Mutating a minibinder against the BglII control element

The site on the BglII control element, a protein from the Bacillus subtilis group, poses a problem of mixed chemistry. Its mostly helical surface sets greasy side chains among charged ones, so a binder has to cover the former while leaving the latter with water or a polar partner. The starting point is a minibinder of 80 residues. All structures and binding effects described here are predicted by computation, not measured in a laboratory.

Target sequence: MDIRERFGKTVSSIRRKQNLSQEKLAEISKLDRTYIGGVERGERNLSLLNIERLSNALQMEISEVFRLMEGDTHNED

Starting binder: SDEEEERIRAPLRFLYELLEYLYQEIRRFDEAIAAAERRGAPAETVAELRRQKRILRKLVAYALERRGEYEEELERERRS

Computed backbone of the complex, before any changes:
Amino acid sequence: MDIRERFGKTVSSIRRKQNLSQEKLAEISKLDRTYIGGVERGERNLSLLNIERLSNALQMEISEVFRLMEGDTHNED
Amino acid sequence: SDEEEERIRAPLRFLYELLEYLYQEIRRFDEAIAAAERRGAPAETVAELRRQKRILRKLVAYALERRGEYEEELERERRS
Repeated sequence: MDIRERFGKTVSSIRRKQNLSQEKLAEISKLDRTYIGGVERGERNLSLLNIERLSNALQMEISEVFRLMEGDTHNED
Repeated sequence: SDEEEERIRAPLRFLYELLEYLYQEIRRFDEAIAAAERRGAPAETVAELRRQKRILRKLVAYALERRGEYEEELERERRS
């Protein structure tokens, strides 16, 4: 398992459940829209600062985001 | 059953990988703090690095706790 890919899928899932576009998430988190897309596809190295910004923008504790990653129900093989 | 064991083993594998990543990040922050202190960096710079290291340590504590819980669950499943 690639932790970057799992984080990206989790961020995408949470963002979509909140009805946020990638552009809106980028605006809230003060990150580039292109960077958000790369994160969600698992293509970007993660910095703790950026993980913190994304979690805050999604109104979640970092630990809650990681809990969703561990309980991942990606049953689509 | 193998299916029930896999349901436990999948998150357990994730937690082992997460811990490996977190410890690697902590080492990087330890090195960054040491370098900043050697060059006399502003106190604010070192404090921010230490704050980020504290977040990583909290995530380690979380991951260790969850890993222990899954390891206990796996042991119970194998005994049944």

The first design combines F14→E in binder helix 1 with Y62→F in helix 2, and it underperforms the start in silico. Originally, F14 rests against target I3, R6, M69 and E70, while Y62 lies on target R67 and hydrogen bonds to E70. The mutant cannot be placed reliably. A carboxylate may be unwelcome near target E70, but this design cannot separate that from the loss of the tyrosine hydroxyl.

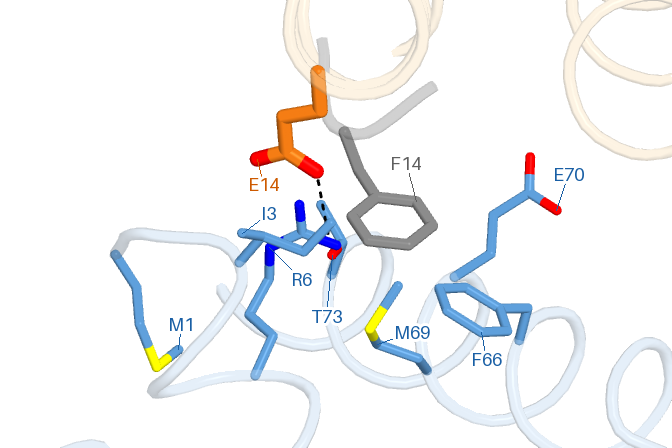
Binder F14→E near target I3, R6, M69 and E70, with the old side chain gray, the new one orange and target residues blue. The close-ups each come from a single predicted structure, whose polar contacts are dashed; the discussion ignores those that don't recur across predictions.

R66→V, in helix 2, also underperforms the start in silico. The arginine forms a salt bridge with target E70, despite sitting near the positive target R67. Valine yields no dependable model of the complex, which suggests that the bridge is worth more than the repulsion costs.

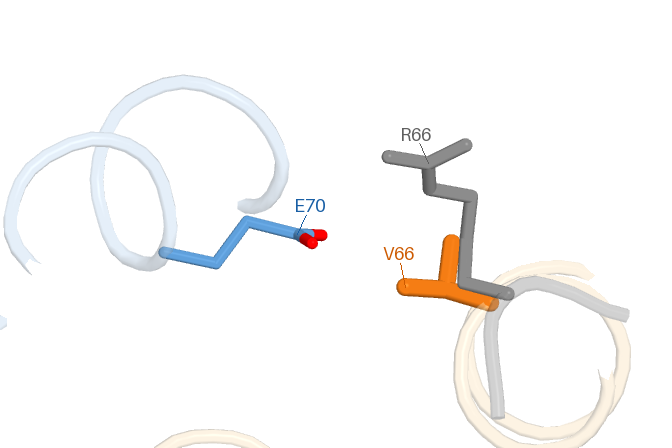
Binder R66→V beside target E70.

With F14→Y, the binder outperforms the start by a wide margin in silico and becomes the current lead. The ring keeps its contacts with target I3, R6, M69 and E70, and the residue gains a hydrogen bond to the backbone of target F66. The hydroxyl probably anchors a ring that already fits.

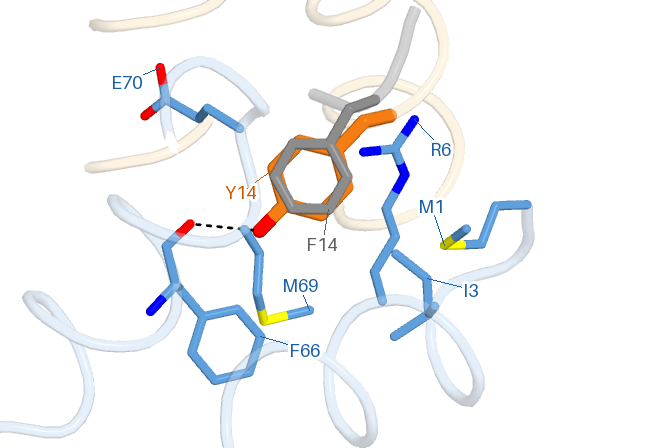
Binder F14→Y among target I3, R6, F66, M69 and E70.

Y14→V underperforms the current lead badly in silico, and no trustworthy binding arrangement emerges. Short, branched valine presumably cannot span the patch that tyrosine covers, and it has no hydroxyl to offer the target backbone.

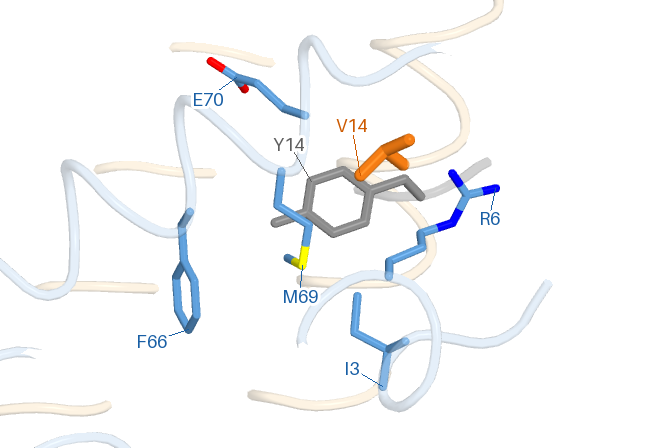
Binder Y14→V among target I3, R6, F66, M69 and E70.

The helix 1 mutation A10→K greatly outperforms the current lead in silico and is carried forward with Y14. Alanine has no lasting contact, whereas lysine reaches target T73 and E76 and hydrogen bonds to the E76 backbone. A long, positive side chain seems well suited to the target's acidic C-terminal end. Other shifts may contribute: binder E17 gains a salt bridge with target R6, binder I55 meets target I62, and binder R66 no longer sits close to target R67.

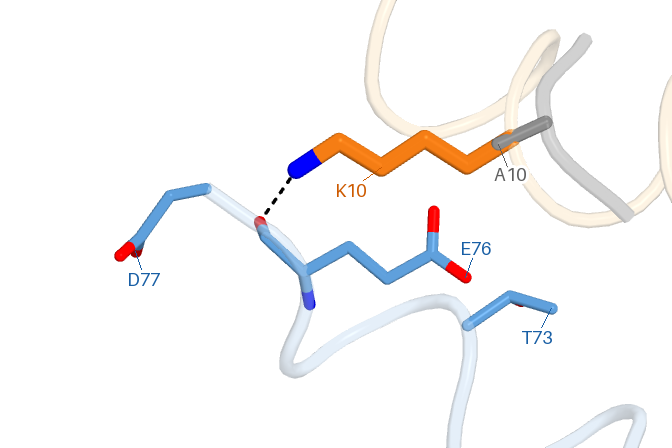
Binder A10→K near target T73, E76 and D77.

Y14→N heavily underperforms the current lead in silico. Tyrosine by now touches target T73 as well, while asparagine leaves the binder's position uncertain. An amide can form hydrogen bonds, but that is apparently of little use without the reach and surface of a ring.

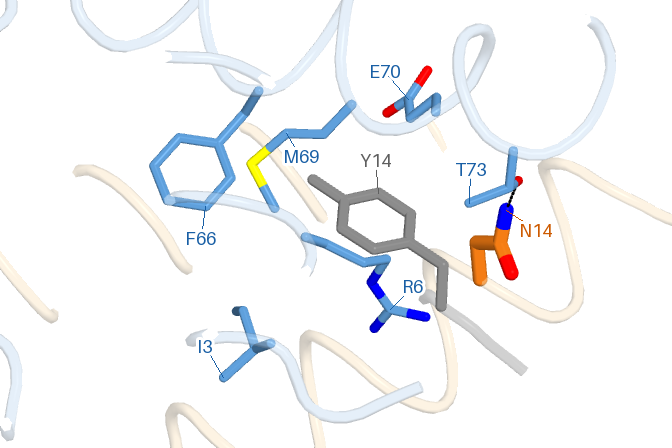
Binder Y14→N among target I3, R6, F66, M69, E70 and T73.

The next design pairs Y21→F in helix 1 with Q52→H in helix 2, and it outperforms the current lead in silico. Binder position 21 trades a hydrogen bond to the backbone of target L46 for nonpolar contact with target L46 and I51. Binder position 52 stays against target L48 and adds a hydrogen bond to target E52. Either change could account for the gain, and both join K10 and Y14 in the current lead.

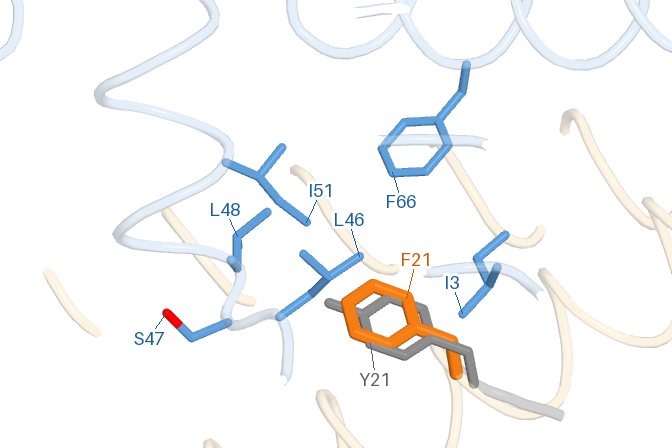
Binder Y21→F near target L46, S47, L48 and I51.

H52→M roughly matches the current lead in silico, so histidine stays. Methionine gives up the hydrogen bond to target E52 but touches target L49 as well as L48. Binder P11 and I55 also pick up contact with target T73 and L48, respectively. The added packing may offset the lost bond.

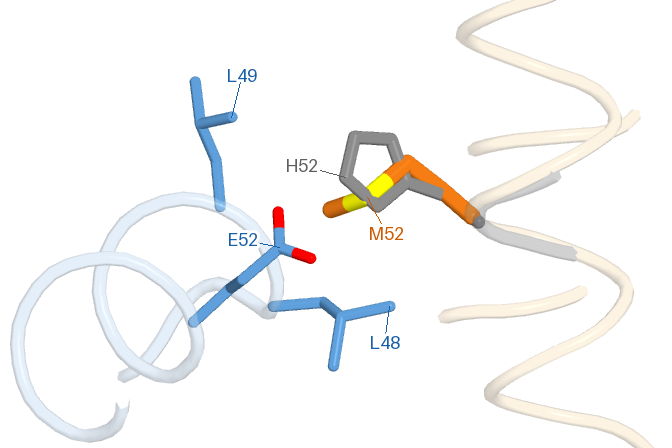
Binder H52→M beside target L48, L49 and E52.

I55→M, in helix 2, performs about as well as the current lead in silico and is not kept. Isoleucine only grazes target L48, E52 and I62. Methionine settles against L48 and I62, and binder L59 also reaches target I62, yet the closer packing brings no clear predicted benefit.

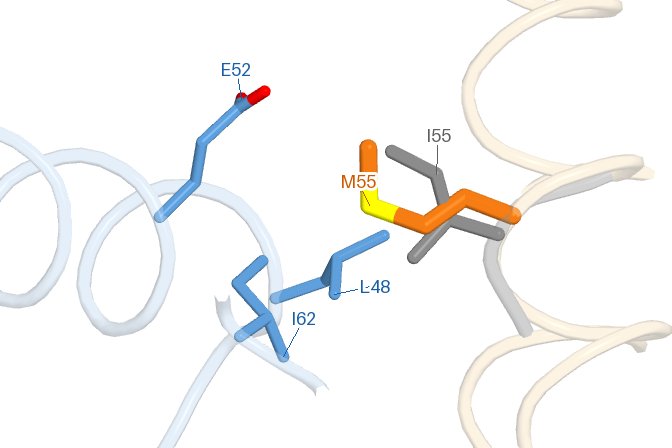
Binder I55→M beside target L48, E52 and I62.

The reversion Y14→F underperforms the current lead in silico. Phenylalanine retains contact with target I3, R6, M69, E70 and T73, but the hydrogen bond to the target F66 backbone disappears, as does the salt bridge from binder E17 to target R6. Since only the hydroxyl is removed, this supports its value beyond the ring alone.

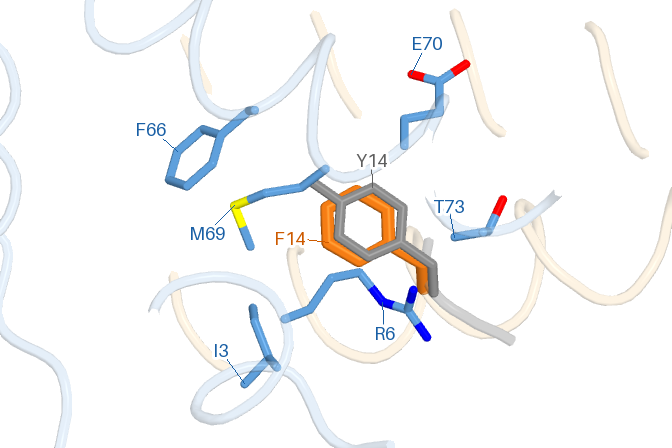
Binder Y14→F among target I3, R6, F66, M69, E70 and T73.

With Y62→S, the design comes out about level with the current lead in silico, and tyrosine is retained. Serine loses both the contact with target R67 and the hydrogen bond to target E70, and binder R66 stops lying against E70. Meanwhile, binder F21 and E25 meet target S47, binder L59 meets target I62, and binder E48 is no longer near the like charge of target E52. Either Y62 contributes little or these shifts compensate.

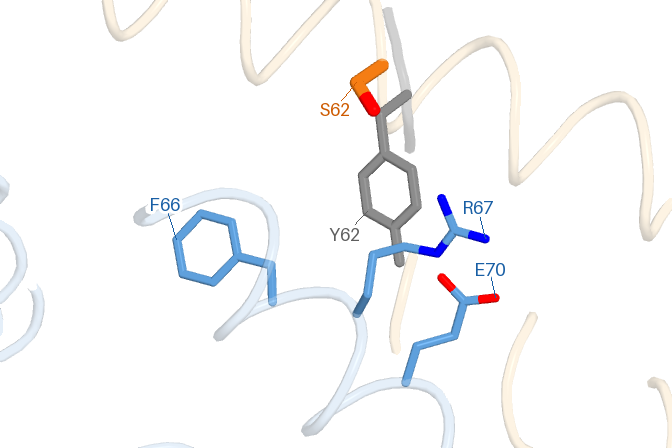
Binder Y62→S near target F66, R67 and E70.

Made together in helix 1, R7→E and K10→L underperform the current lead by a large margin in silico. Binder R7 only brushes target H74, and glutamate finds no stable partner. Binder K10 lies along target T73 and E76 and now forms a salt bridge with D77, whereas leucine merely skims target R6. Binder P11, Y14 and E17 lose contacts too. Making this stretch more negative probably suits the acidic target end poorly, though neither mutation can be blamed alone.

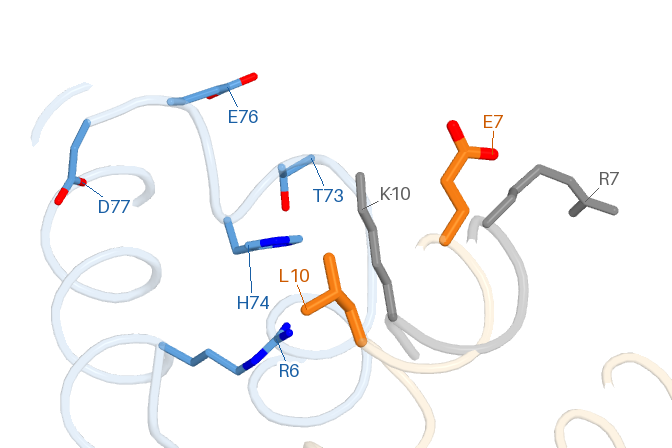
Binder K10→L and R7→E near target R6, T73, H74, E76 and D77.

A design carrying E17→Q in helix 1 and L56→H in helix 2 strongly underperforms the current lead in silico. Binder position 17 exchanges its salt bridge with target R6 for contact with target I3. Histidine touches target L48, as leucine does, but is more polar. The cost could come from the lost charge pair, a poorer hydrophobic match or both.

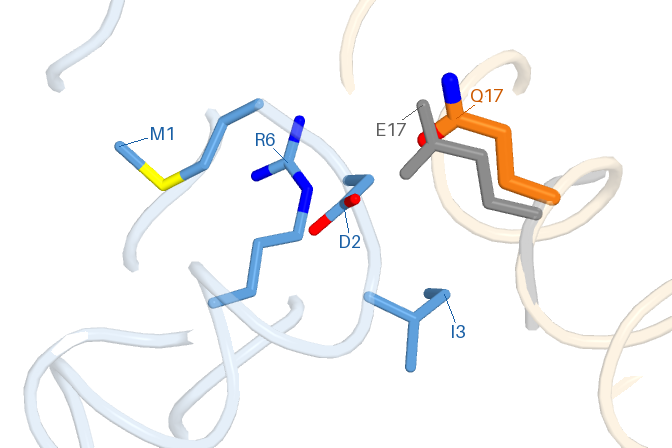
Binder E17→Q near target M1, D2, I3 and R6.

In silico, the helix 1 mutation L18→F severely underperforms the current lead. Both side chains contact target I3 and F66. With phenylalanine, binder E17 gains a hydrogen bond to the target I3 backbone, but binder L59 and R66 lose their packing against target F66 and E70, respectively. The larger ring may be nudging helix 2 out of place.

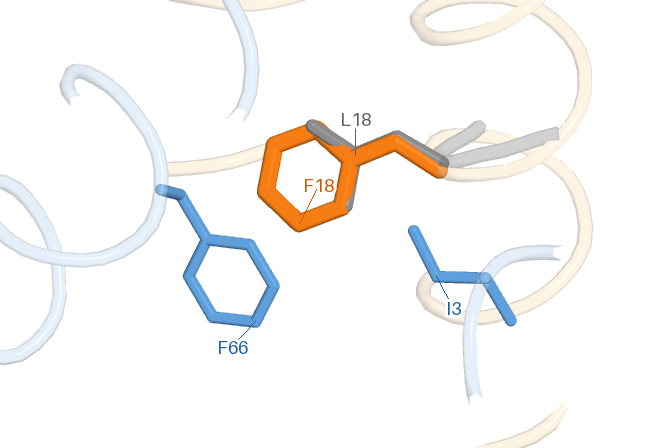
Binder L18→F beside target I3 and F66.

Y14→R underperforms the current lead by a long way in silico, with no credible placement on the target. Arginine has length and hydrogen bond donors, but it probably cannot reproduce the aromatic fit against target I3 and M69, and it would bring positive charge near target R6.

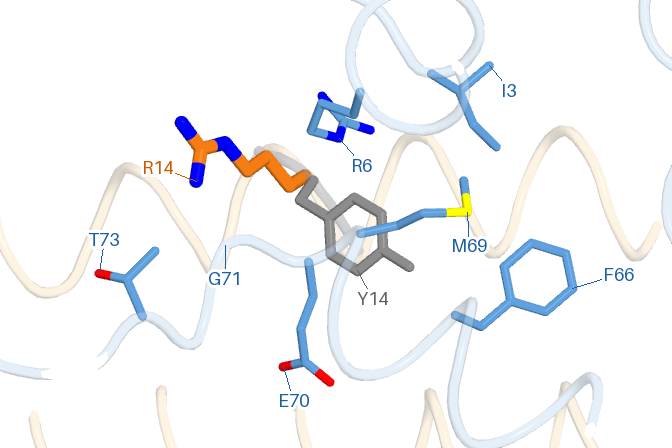
Binder Y14→R among target I3, R6, F66, M69, E70 and T73.

P11→I, in helix 1, sharply underperforms the current lead in silico. Proline sits against target H74, while isoleucine makes only glancing contact with target E70. Binder K10 and Y14 both lose target T73, and Y14 also loses target I3, although binder E17 and F21 gain contact there. Proline may set a local helix shape that positions its neighbors.

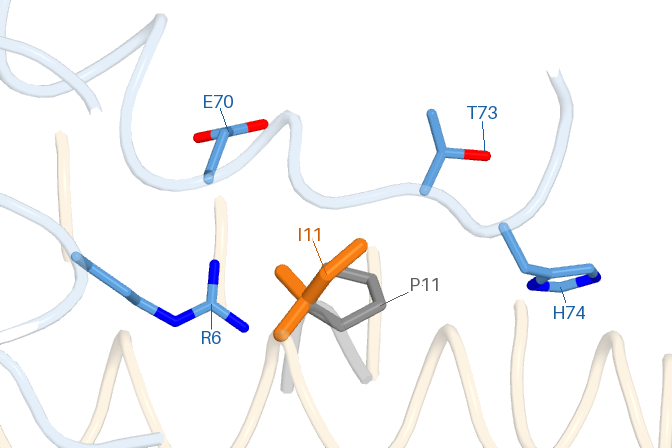
Binder P11→I near target R6, E70, T73 and H74.

The best design overall carries A10→K, F14→Y, Y21→F and Q52→H. It far outperforms the start in silico, and its interface is predicted with confidence.

Final binder: SDEEEERIRKPLRYLYELLEFLYQEIRRFDEAIAAAERRGAPAETVAELRRHKRILRKLVAYALERRGEYEEELERERRS

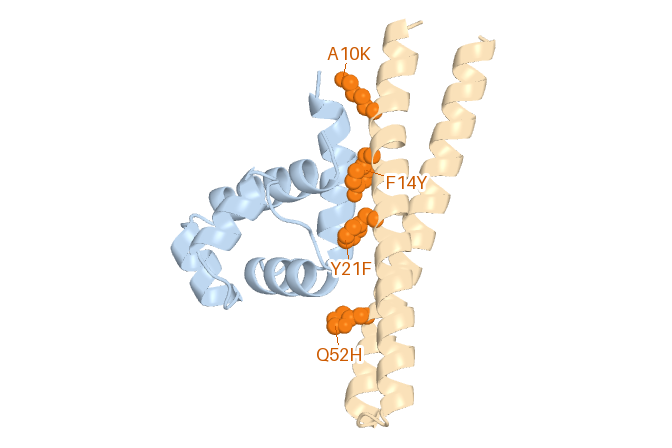
The whole final complex, with the target pale blue, the binder pale orange and side chains that differ from the start as orange spheres.

The predictions favor a binder anchored by tyrosine at position 14, whose ring covers the patch around target I3 and M69 while its hydroxyl reaches the target F66 backbone. Phenylalanine is second best, and valine, asparagine and arginine fare much worse. They also favor lysine at binder position 10 for the acidic target end, proline at 11, leucine at 18, and arginine at 66 opposite target E70. Binder F21 and H52 help as a pair, and binder E17 and L56 are best retained, although they too are tested only together.

Binder positions 52 and 55 tolerate methionine, and 62 tolerates serine, without a predicted gain. The changes to avoid are removing the ring at binder position 14, enlarging 18 to an aromatic side chain, replacing P11 or R66 with a branched hydrophobic residue, and stripping positive charge from the stretch that faces the target's C-terminal end.